The target is the transposase IS200-like domain-containing protein from the Parcubacteria group.

Target sequence: MYEKFKNKFRIQTSRLQNYDYSQNGMYFVTICTKNREEFFGEIVDGKMIFNEIGKIVKEEWSQTPIIRQDIILDEWTIMPNHLHGIIEIKNELTRDDILTCRDALQCVSTDVNQYKNKFGPQRNNLSSIIRGFKGATTKRCHMCNLNFTWQSRFYDHVIRNNKSLNKIREYIQTNPEAWERDRNNLENLWI

Starting minibinder sequence: QFDFDFSFGFSDDGFKDNIQDALFIFQVFLPIFGGEDYEYIVERFMEYAKDNPELRRKMEKILEQ

Computed backbone of the complex, before any changes:
């Protein structure tokens, strides 16, 4: 069972944007800056001190559940060169969604783009959430003449049970205090 | 069943070419997913590192701690 689940989990990758129930869940995400450059500020005595770019990132991240319905932010932290967060996606599929899809098929020959804008792009999936956040952050940085670049893509893990959830929450909460130790350990591997 | 393409970012061949990113993510996942998932995480990272002896040695150093 576990090994079949691991293999199936690794083989099954992307899903269509419109599969709401396949996209629901709790996700641990790690989003890194280009080359792990410390764009967001510095850690002083175990506390993150945000610079101007870091403040933009914090604001845009915090806007996610305000802009998008059915998104909840659990624990998160912003470090000098990366962000860790837990996102809960709770999209709902109703009979109205089913009827709308049928009506959209009937209207395809007339105005597909106008109809799509009412229903399609507003549904949440992890990739669109993160892409929107990264794009908005970059746009604001450029408008302020701040040089900033994300690492492409991001890293995620589906949280499957409360034990894992609590372990990830604790990791996120203690990450600022562990910053210097973890950074030094990684640098020592390059000697 | 989980059908997400970004779970564990090991499907991105970029890890093989970016040792620092791979080590960073390895160090993030290892302390979180001990117990039942520990061997799985180690096996997956070692498979991605199989053609990169430098990455493999550095991962082994982490495991020795």
């Amino acid at each position: 069972m576990y090994e079949k689940f691991k293999n199936k989990f690794r083989i099954q990758t992307s899903r269509l944007q419109n599969y709401d129930y396949s996209q629901n869940g709790m996700y641990f995400v790690t989003i890194c800056t280009k080359n792990r450059e410390e764009f967001f500020g510095e850690i002083v005595d175990g506390k993150m001190i945000f610079n101007e770019i870091g403040k933009i990132v914090k604001e845009e991240w915090s806007q996610t559940p305000i802009i998008r319905q059915d998104i909840i932010l659990d624990e998160w932290t912003i470090m000098p060169n990366h962000l860790h967060g837990i996102i809960e996606i709770k999209n709902e599929l109703t009979r109205d969604d089913i009827l709308t899809c049928r009506d959209a098929l009937q209207c395809v020959s007339t105005d597909v783009n106008q109809y799509k804008n009412k229903f399609g792009p507003q549904r949440n999936n992890l990739s669109s959430i993160i892409r929107g956040f990264k794009g908005a952050t970059t746009k604001r940085c450029h408008m302020c003449n701040l040089n900033f670049t994300w690492q492409s893509r991001f890293y995620d893990h589906v949280i499957r049970n409360n034990k894992s959830l609590n372990k990830i929450r604790e990791y996120i909460q203690t990450n600022p205090e562990a910053w210097e130790r973890d950074r030094n350990n990684l640098e020592n591997l390059w000697i | 069943q989980f059908d997400f393409d970004f779970s564990f970012g090991f499907s991105d061949d970029g890890f093989k070419d970016n040792i620092q990113d791979a080590l960073f993510i390895f160090q993030v996942f290892l302390p979180i997913f001990g117990g039942e998932d520990y061997e799985y995480i180690v096996e997956r990272f070692m498979e991605y590192a199989k053609d990169n002896p430098e990455l493999r040695r550095k991962m082994e150093k982490i495991l020795e701690q």

Nothing here is measured; every structure and outcome is a computed prediction.

Our model suggests that editing binder Ile62 to Ser hinders recognition of the target. Ile62, in helix 4, rests against target Leu189, and with serine there is no reliable bound arrangement. A small polar side chain is probably a poor partner for leucine.

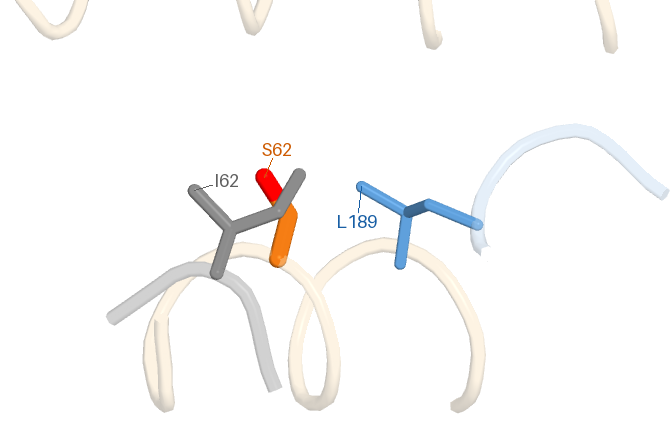
Ile62 to Ser beside target Leu189, with the old side chain gray, the new one orange and the target blue. In every panel, a dashed line is a polar contact in that particular model; the discussion ignores those that don't recur across predictions.

The next step combines Asp21 to Ala, Phe24 to Asn and Phe33 to Met, and predicted affinity goes down. Originally, Asp21 forms a salt bridge with target Arg36, Phe24 lies against target Cys32, Arg36, His82 and Leu186, and Phe33 meets target His157 and Ile168. The variant cannot be placed with confidence. Removing a charge and two aromatic rings from helix 2 is plausibly costly, but the effects cannot be separated.

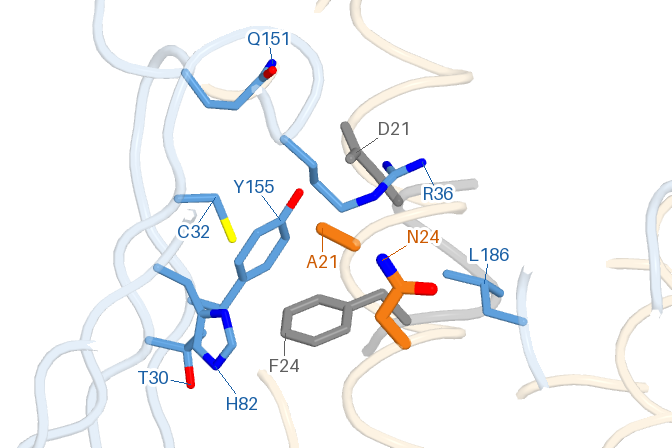
Phe24 to Asn and Asp21 to Ala, overlaid on the earlier pose near target Cys32, Arg36, His82 and Leu186.

Leu23 to Val is likely an improvement in predicted binding. The binder repositions, the shorter side chain trades target Leu189 for Trp190, and binder Lys58 stops packing against Leu189. Valine may let the helix settle differently, though the contacts do not clearly explain the gain. This becomes the working design.

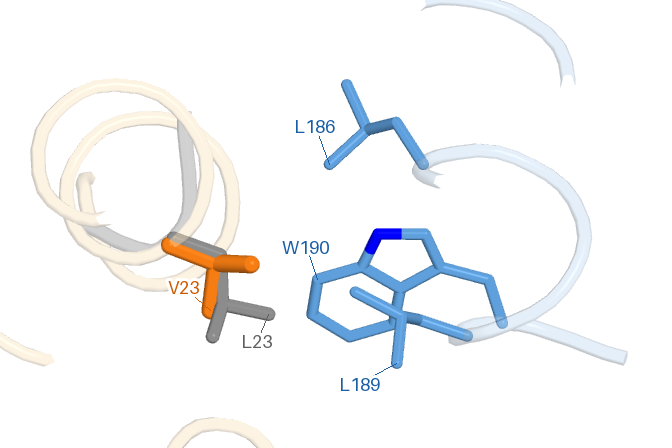
Leu23 to Val near target Leu186, Leu189 and Trp190, with the old binder overlaid on the new pose.

The predicted consequence of Gly14 to Gln is weakened binding. This loop glycine has no lasting target contact, yet the variant finds no convincing pose, so the contacts offer no explanation.

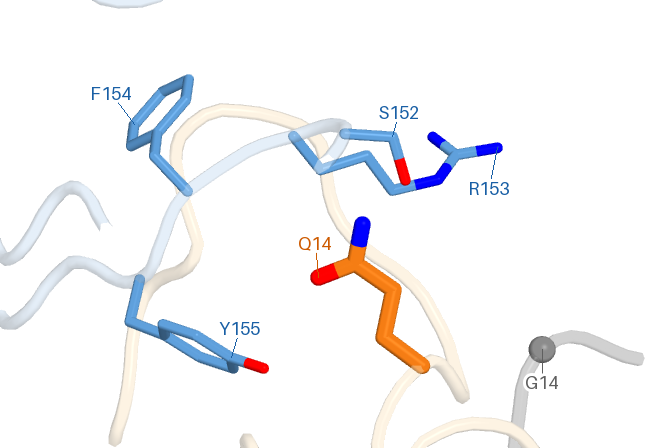
Gly14 to Gln, overlaid on the earlier pose near target Arg153, Phe154 and Tyr155.

If Val42 to Trp is made, the binder is expected to bind worse. Val42, in helix 3, does not steadily engage the target, and the variant's placement is uncertain. The bulky ring may disturb the binder's own fold.

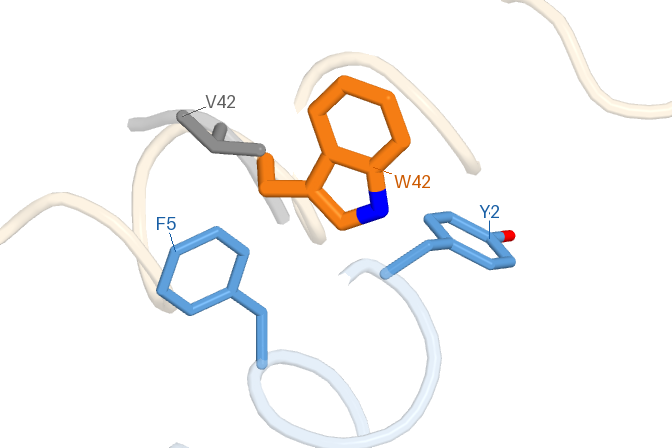
Val42 to Trp, overlaid on the earlier pose with target Tyr2 and Phe5.

Our model suggests that Ser11 to Gln, Gln20 to Arg and Pro31 to Asn together greatly enhance recognition. Position 11 loses a faint contact with target Arg153. Position 20 gives up hydrogen bonding to target Arg36 but stays against Trp190. Asn31 keeps proline's contact with target Tyr171 and adds a hydrogen bond to Asp182. As the binder shifts, its Val23 reaches target Leu189, its Phe24 reaches target Thr30, and its Gln27 hydrogen-bonds to the backbone of target Asp182.

Proline lacks a backbone hydrogen-bond donor, so replacing it may also relax helix 2, although no edit can be credited alone. All three enter the working design.

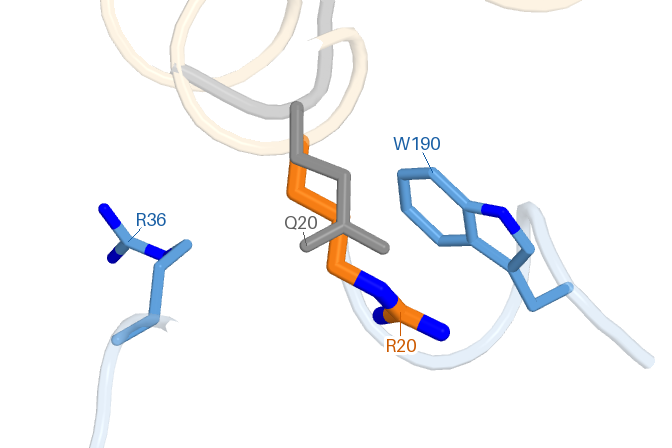
Gln20 to Arg beside target Arg36 and Trp190.

With Phe15 to Leu, Val28 to Thr and Phe29 to Tyr, predicted affinity stays about level. Leu15 gains contact with target Tyr155. Thr28 retains valine's packing against target Phe28 and Tyr171 but loses His84, while Tyr29 adds a hydrogen bond to the existing contact with target His157. Gains and losses may cancel, and the edits are not kept.

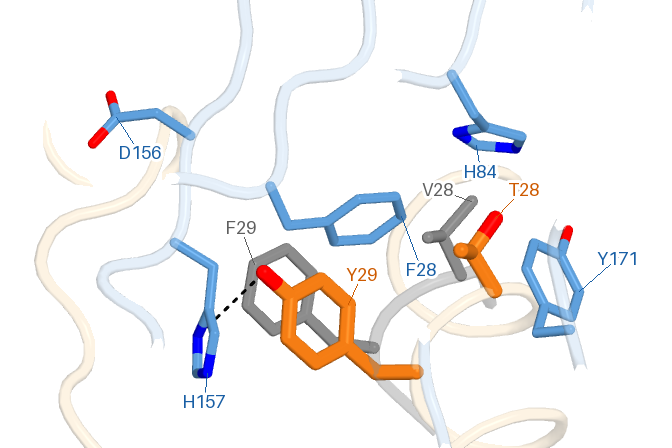
Val28 to Thr and Phe29 to Tyr among target Phe28, His84, His157 and Tyr171.

Combining Gln1 to Ile, Asp3 to Met and Asn31 to Tyr is likely a large setback for predicted binding. Ile1 only grazes target Arg160, and position 3 makes glancing contact before and after. Tyr31 still meets target Tyr171 but loses the hydrogen bond to Asp182. In the altered pose, binder Arg20 bonds to the backbone of target Asn35, but binder Asp21 loses its hydrogen bond to target Tyr155, and binder Phe24 leaves target Thr30 and Leu186. A large ring at position 31 may unseat helix 2, though this step does not isolate it.

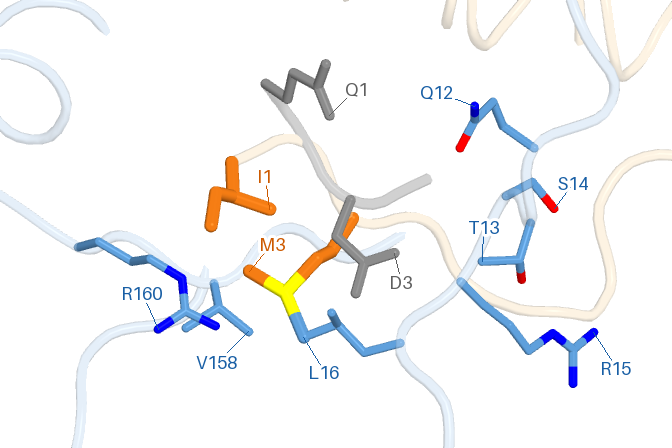
Asp3 to Met and Gln1 to Ile near target Gln12, Leu16 and Arg160.

The predicted consequence of Gly14 to Gln, made on the present working design, is preserved binding. Glutamine lies against target Arg153, where glycine has no steady partner, but is not kept. The same edit hurts the earlier design, so its effect appears to depend on the surrounding sequence.

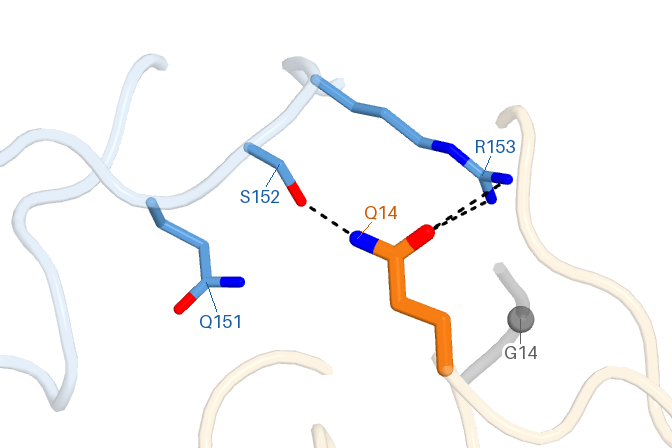
Gly14 to Gln near target Gln151, Ser152 and Arg153, with the old binder overlaid on the new pose.

If Ile62 to Gly is made, the binder is predicted to bind less well. Glycine hardly reaches target Leu189, and the binder moves. Its Val23 also leaves Leu189, its Asp21 loses the salt bridge to target Arg36, and its Gln27 loses the hydrogen bond to target Asp182. As with serine, the missing hydrophobic bulk seems to matter, perhaps because it braces the wider interface.

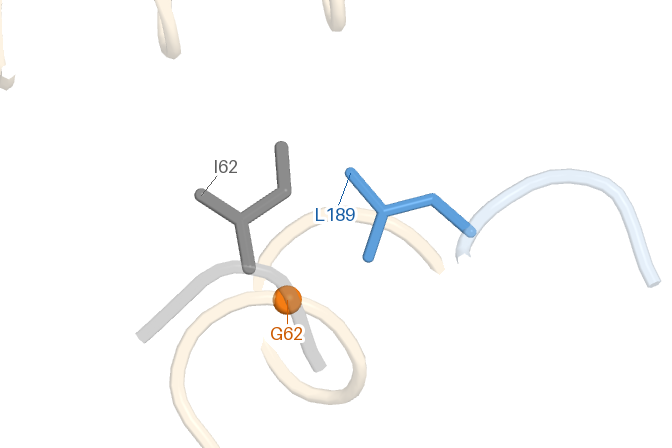
Ile62 to Gly beside target Leu189.

Our model suggests that Phe6 to Glu, Phe29 to Thr and Ile62 to Pro together hinder recognition. Position 6 loses a light touch on target Asp156, and Thr29 only skims target His157, where phenylalanine packs. Pro62 still meets target Leu189 but may strain helix 4. Binder Phe8 and Asn18 gain contacts with target His157 and Gln151, respectively, while binder Val23 and Gln27 part from target Leu189 and Asp182. Any of the edits could contribute.

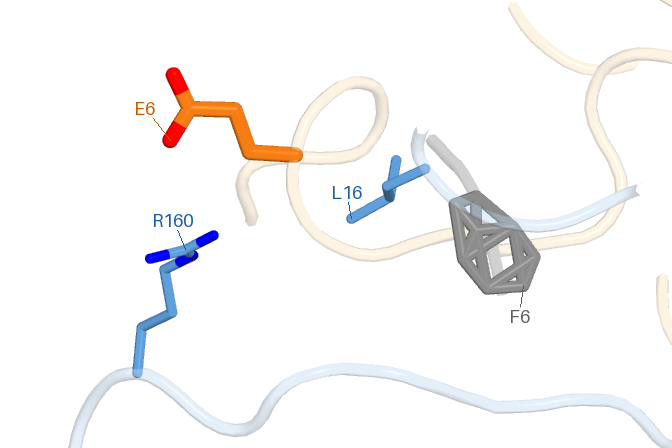
Phe6 to Glu near target Leu16 and Arg160, with the old binder overlaid on the new pose.

Asp3 to Tyr is likely a wash for predicted binding. Aspartate brushes target Gln12, His157 and Arg160, whereas tyrosine finds no stable partner. The pose adjusts and binder Asp5 gains a backbone hydrogen bond to target His157, without evident benefit.

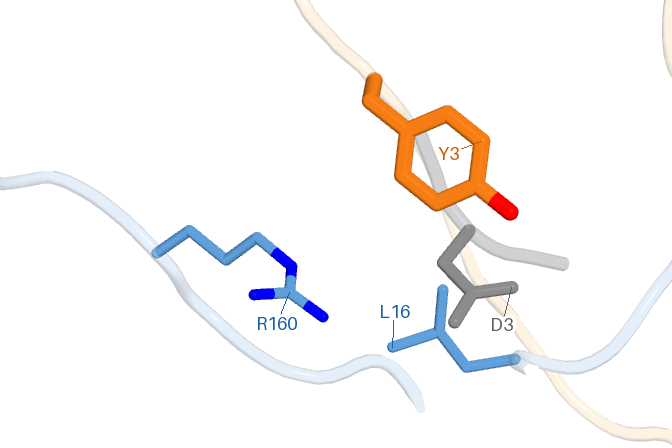
Asp3 to Tyr near target Leu16 and Arg160, with the old binder overlaid on the new pose.

For Asp3 to Leu, predicted affinity is flat. Leucine also drops aspartate's faint contacts, suggesting that this loop position contributes little. The working design retains Asp3.

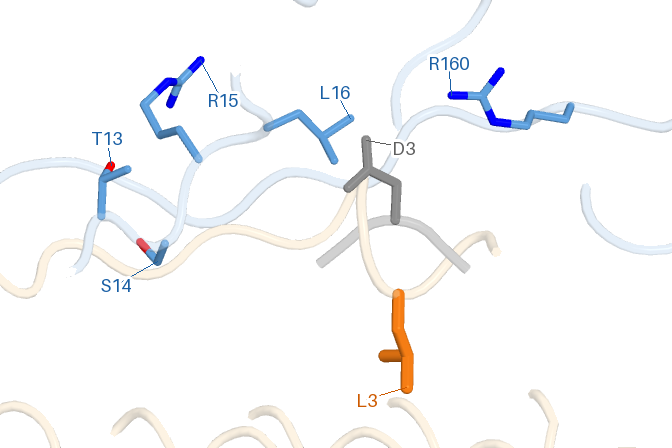
Asp3 to Leu near target Arg15, Leu16 and Arg160.

The computed consequence of Phe6 to Ala, Gly14 to Gln and Phe29 to Tyr is essentially unchanged binding. Position 6 stays marginal. Gln14 settles against target Arg153 and Tyr155 and hydrogen-bonds to the Phe154 backbone, while Tyr29 bonds to target His157. The shifted binder brings its Ser7 to target His157 and forms a salt bridge from its Asp13 to target Arg153, but loses the one from its Asp21 to target Arg36. The exchange appears even and is not carried forward.

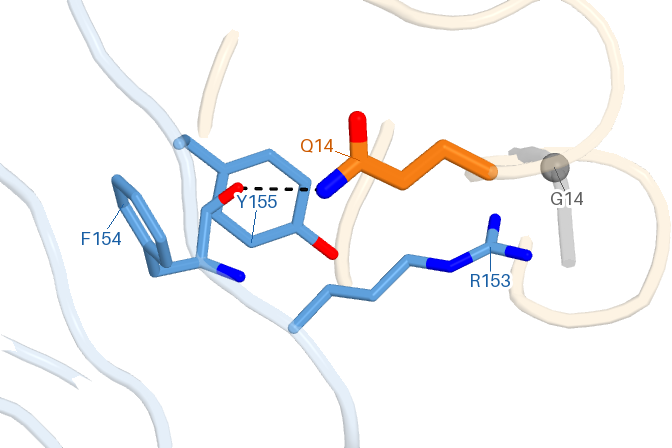
Gly14 to Gln beside target Arg153, Phe154 and Tyr155.

If Asp5 to Pro is made, the binder is expected to bind about equally well. A slight contact with target Leu16 gives way to a backbone hydrogen bond with His157, perhaps offset by binder Asp21 losing its salt bridge to target Arg36. Asp5 stays.

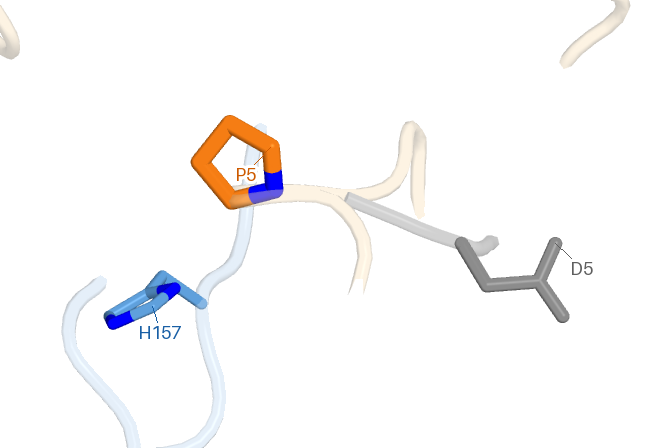
Asp5 to Pro beside target His157, with the old binder overlaid on the new pose.

Our model suggests that Phe2 to Pro, Asp5 to Glu and Val23 to Leu together scarcely affect recognition. Position 2 stops brushing target Ser164, Glu5 forms a salt bridge with target Arg160, and Leu23 touches target Trp190 as well as Leu189. Valine's earlier advantage may depend on context or be balanced by the other edits. None is kept.

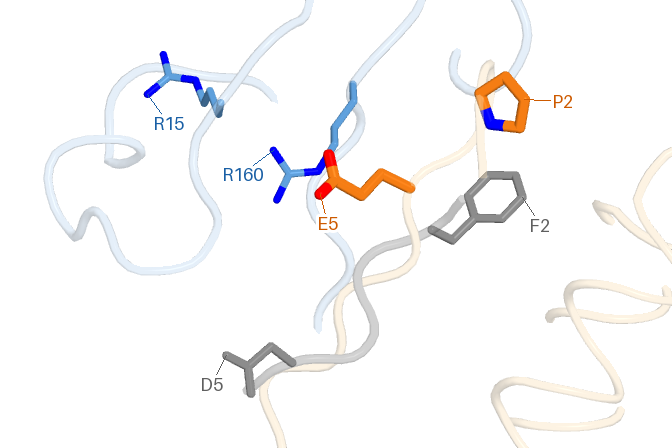
Asp5 to Glu and Phe2 to Pro near target Arg15 and Arg160, with the old binder overlaid on the new pose.

Glu36 to Asp is likely neutral for predicted binding. Either acid forms a salt bridge with target Lys163, so side-chain length seems unimportant here. The pose changes and binder Asp5 gains a backbone hydrogen bond to target His157, but the working design stands.

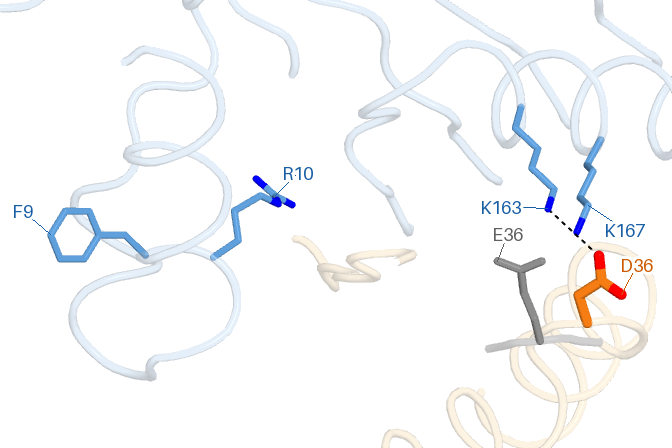
Glu36 to Asp near target Lys163 and Lys167.

The best design overall carries Ser11 to Gln, Gln20 to Arg, Leu23 to Val and Pro31 to Asn. Its interface is confidently modelled, and it is predicted to bind far better than the start.

Final sequence: QFDFDFSFGFQDDGFKDNIRDAVFIFQVFLNIFGGEDYEYIVERFMEYAKDNPELRRKMEKILEQ

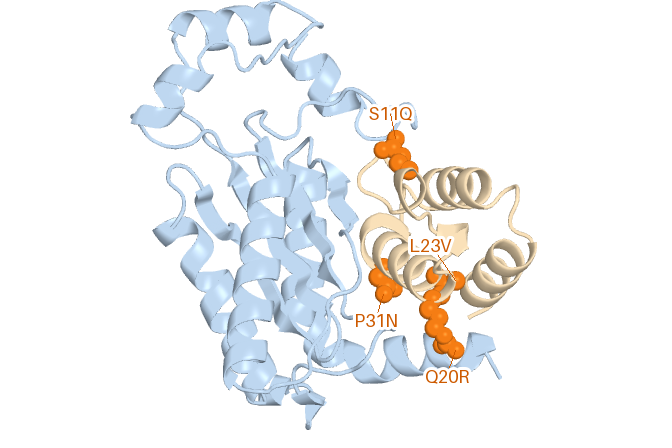
The final complex, with the target pale blue, the binder pale orange and side chains that differ from the start as orange spheres.

The predictions favor a binder whose helix 2 presents a broad hydrophobic face: aromatic Phe24 against target Cys32, His82 and Leu186, aliphatic Ile25 against target Thr30 and Tyr155, and Val28 and Ile32 against target Phe28 and Tyr171. Aromatic rings at binder positions 29 and 33 cover target His157 and Ile168. Nearby, target Leu189 and Trp190 are met by binder Ile19, Arg20, Val23, Lys58 and Ile62, with a substantial hydrophobic side chain preferred at 62.

Around this face, the favored design has polar partners: binder Gln27 and Asn31 hydrogen-bond to target Asp182, and acids at binder positions 21, 36 and 37 pair with target Arg36, Lys163 and Lys167. The predictions argue against small residues at 62 and tryptophan at 42. Less directly, combined edits warn against proline at 31 or 62, tyrosine at 31, and stripping helix 2 of its acid and rings. Extra contacts from the binder's N-terminal loops bring little predicted gain, so the priority is to keep helices 2 and 4 seated.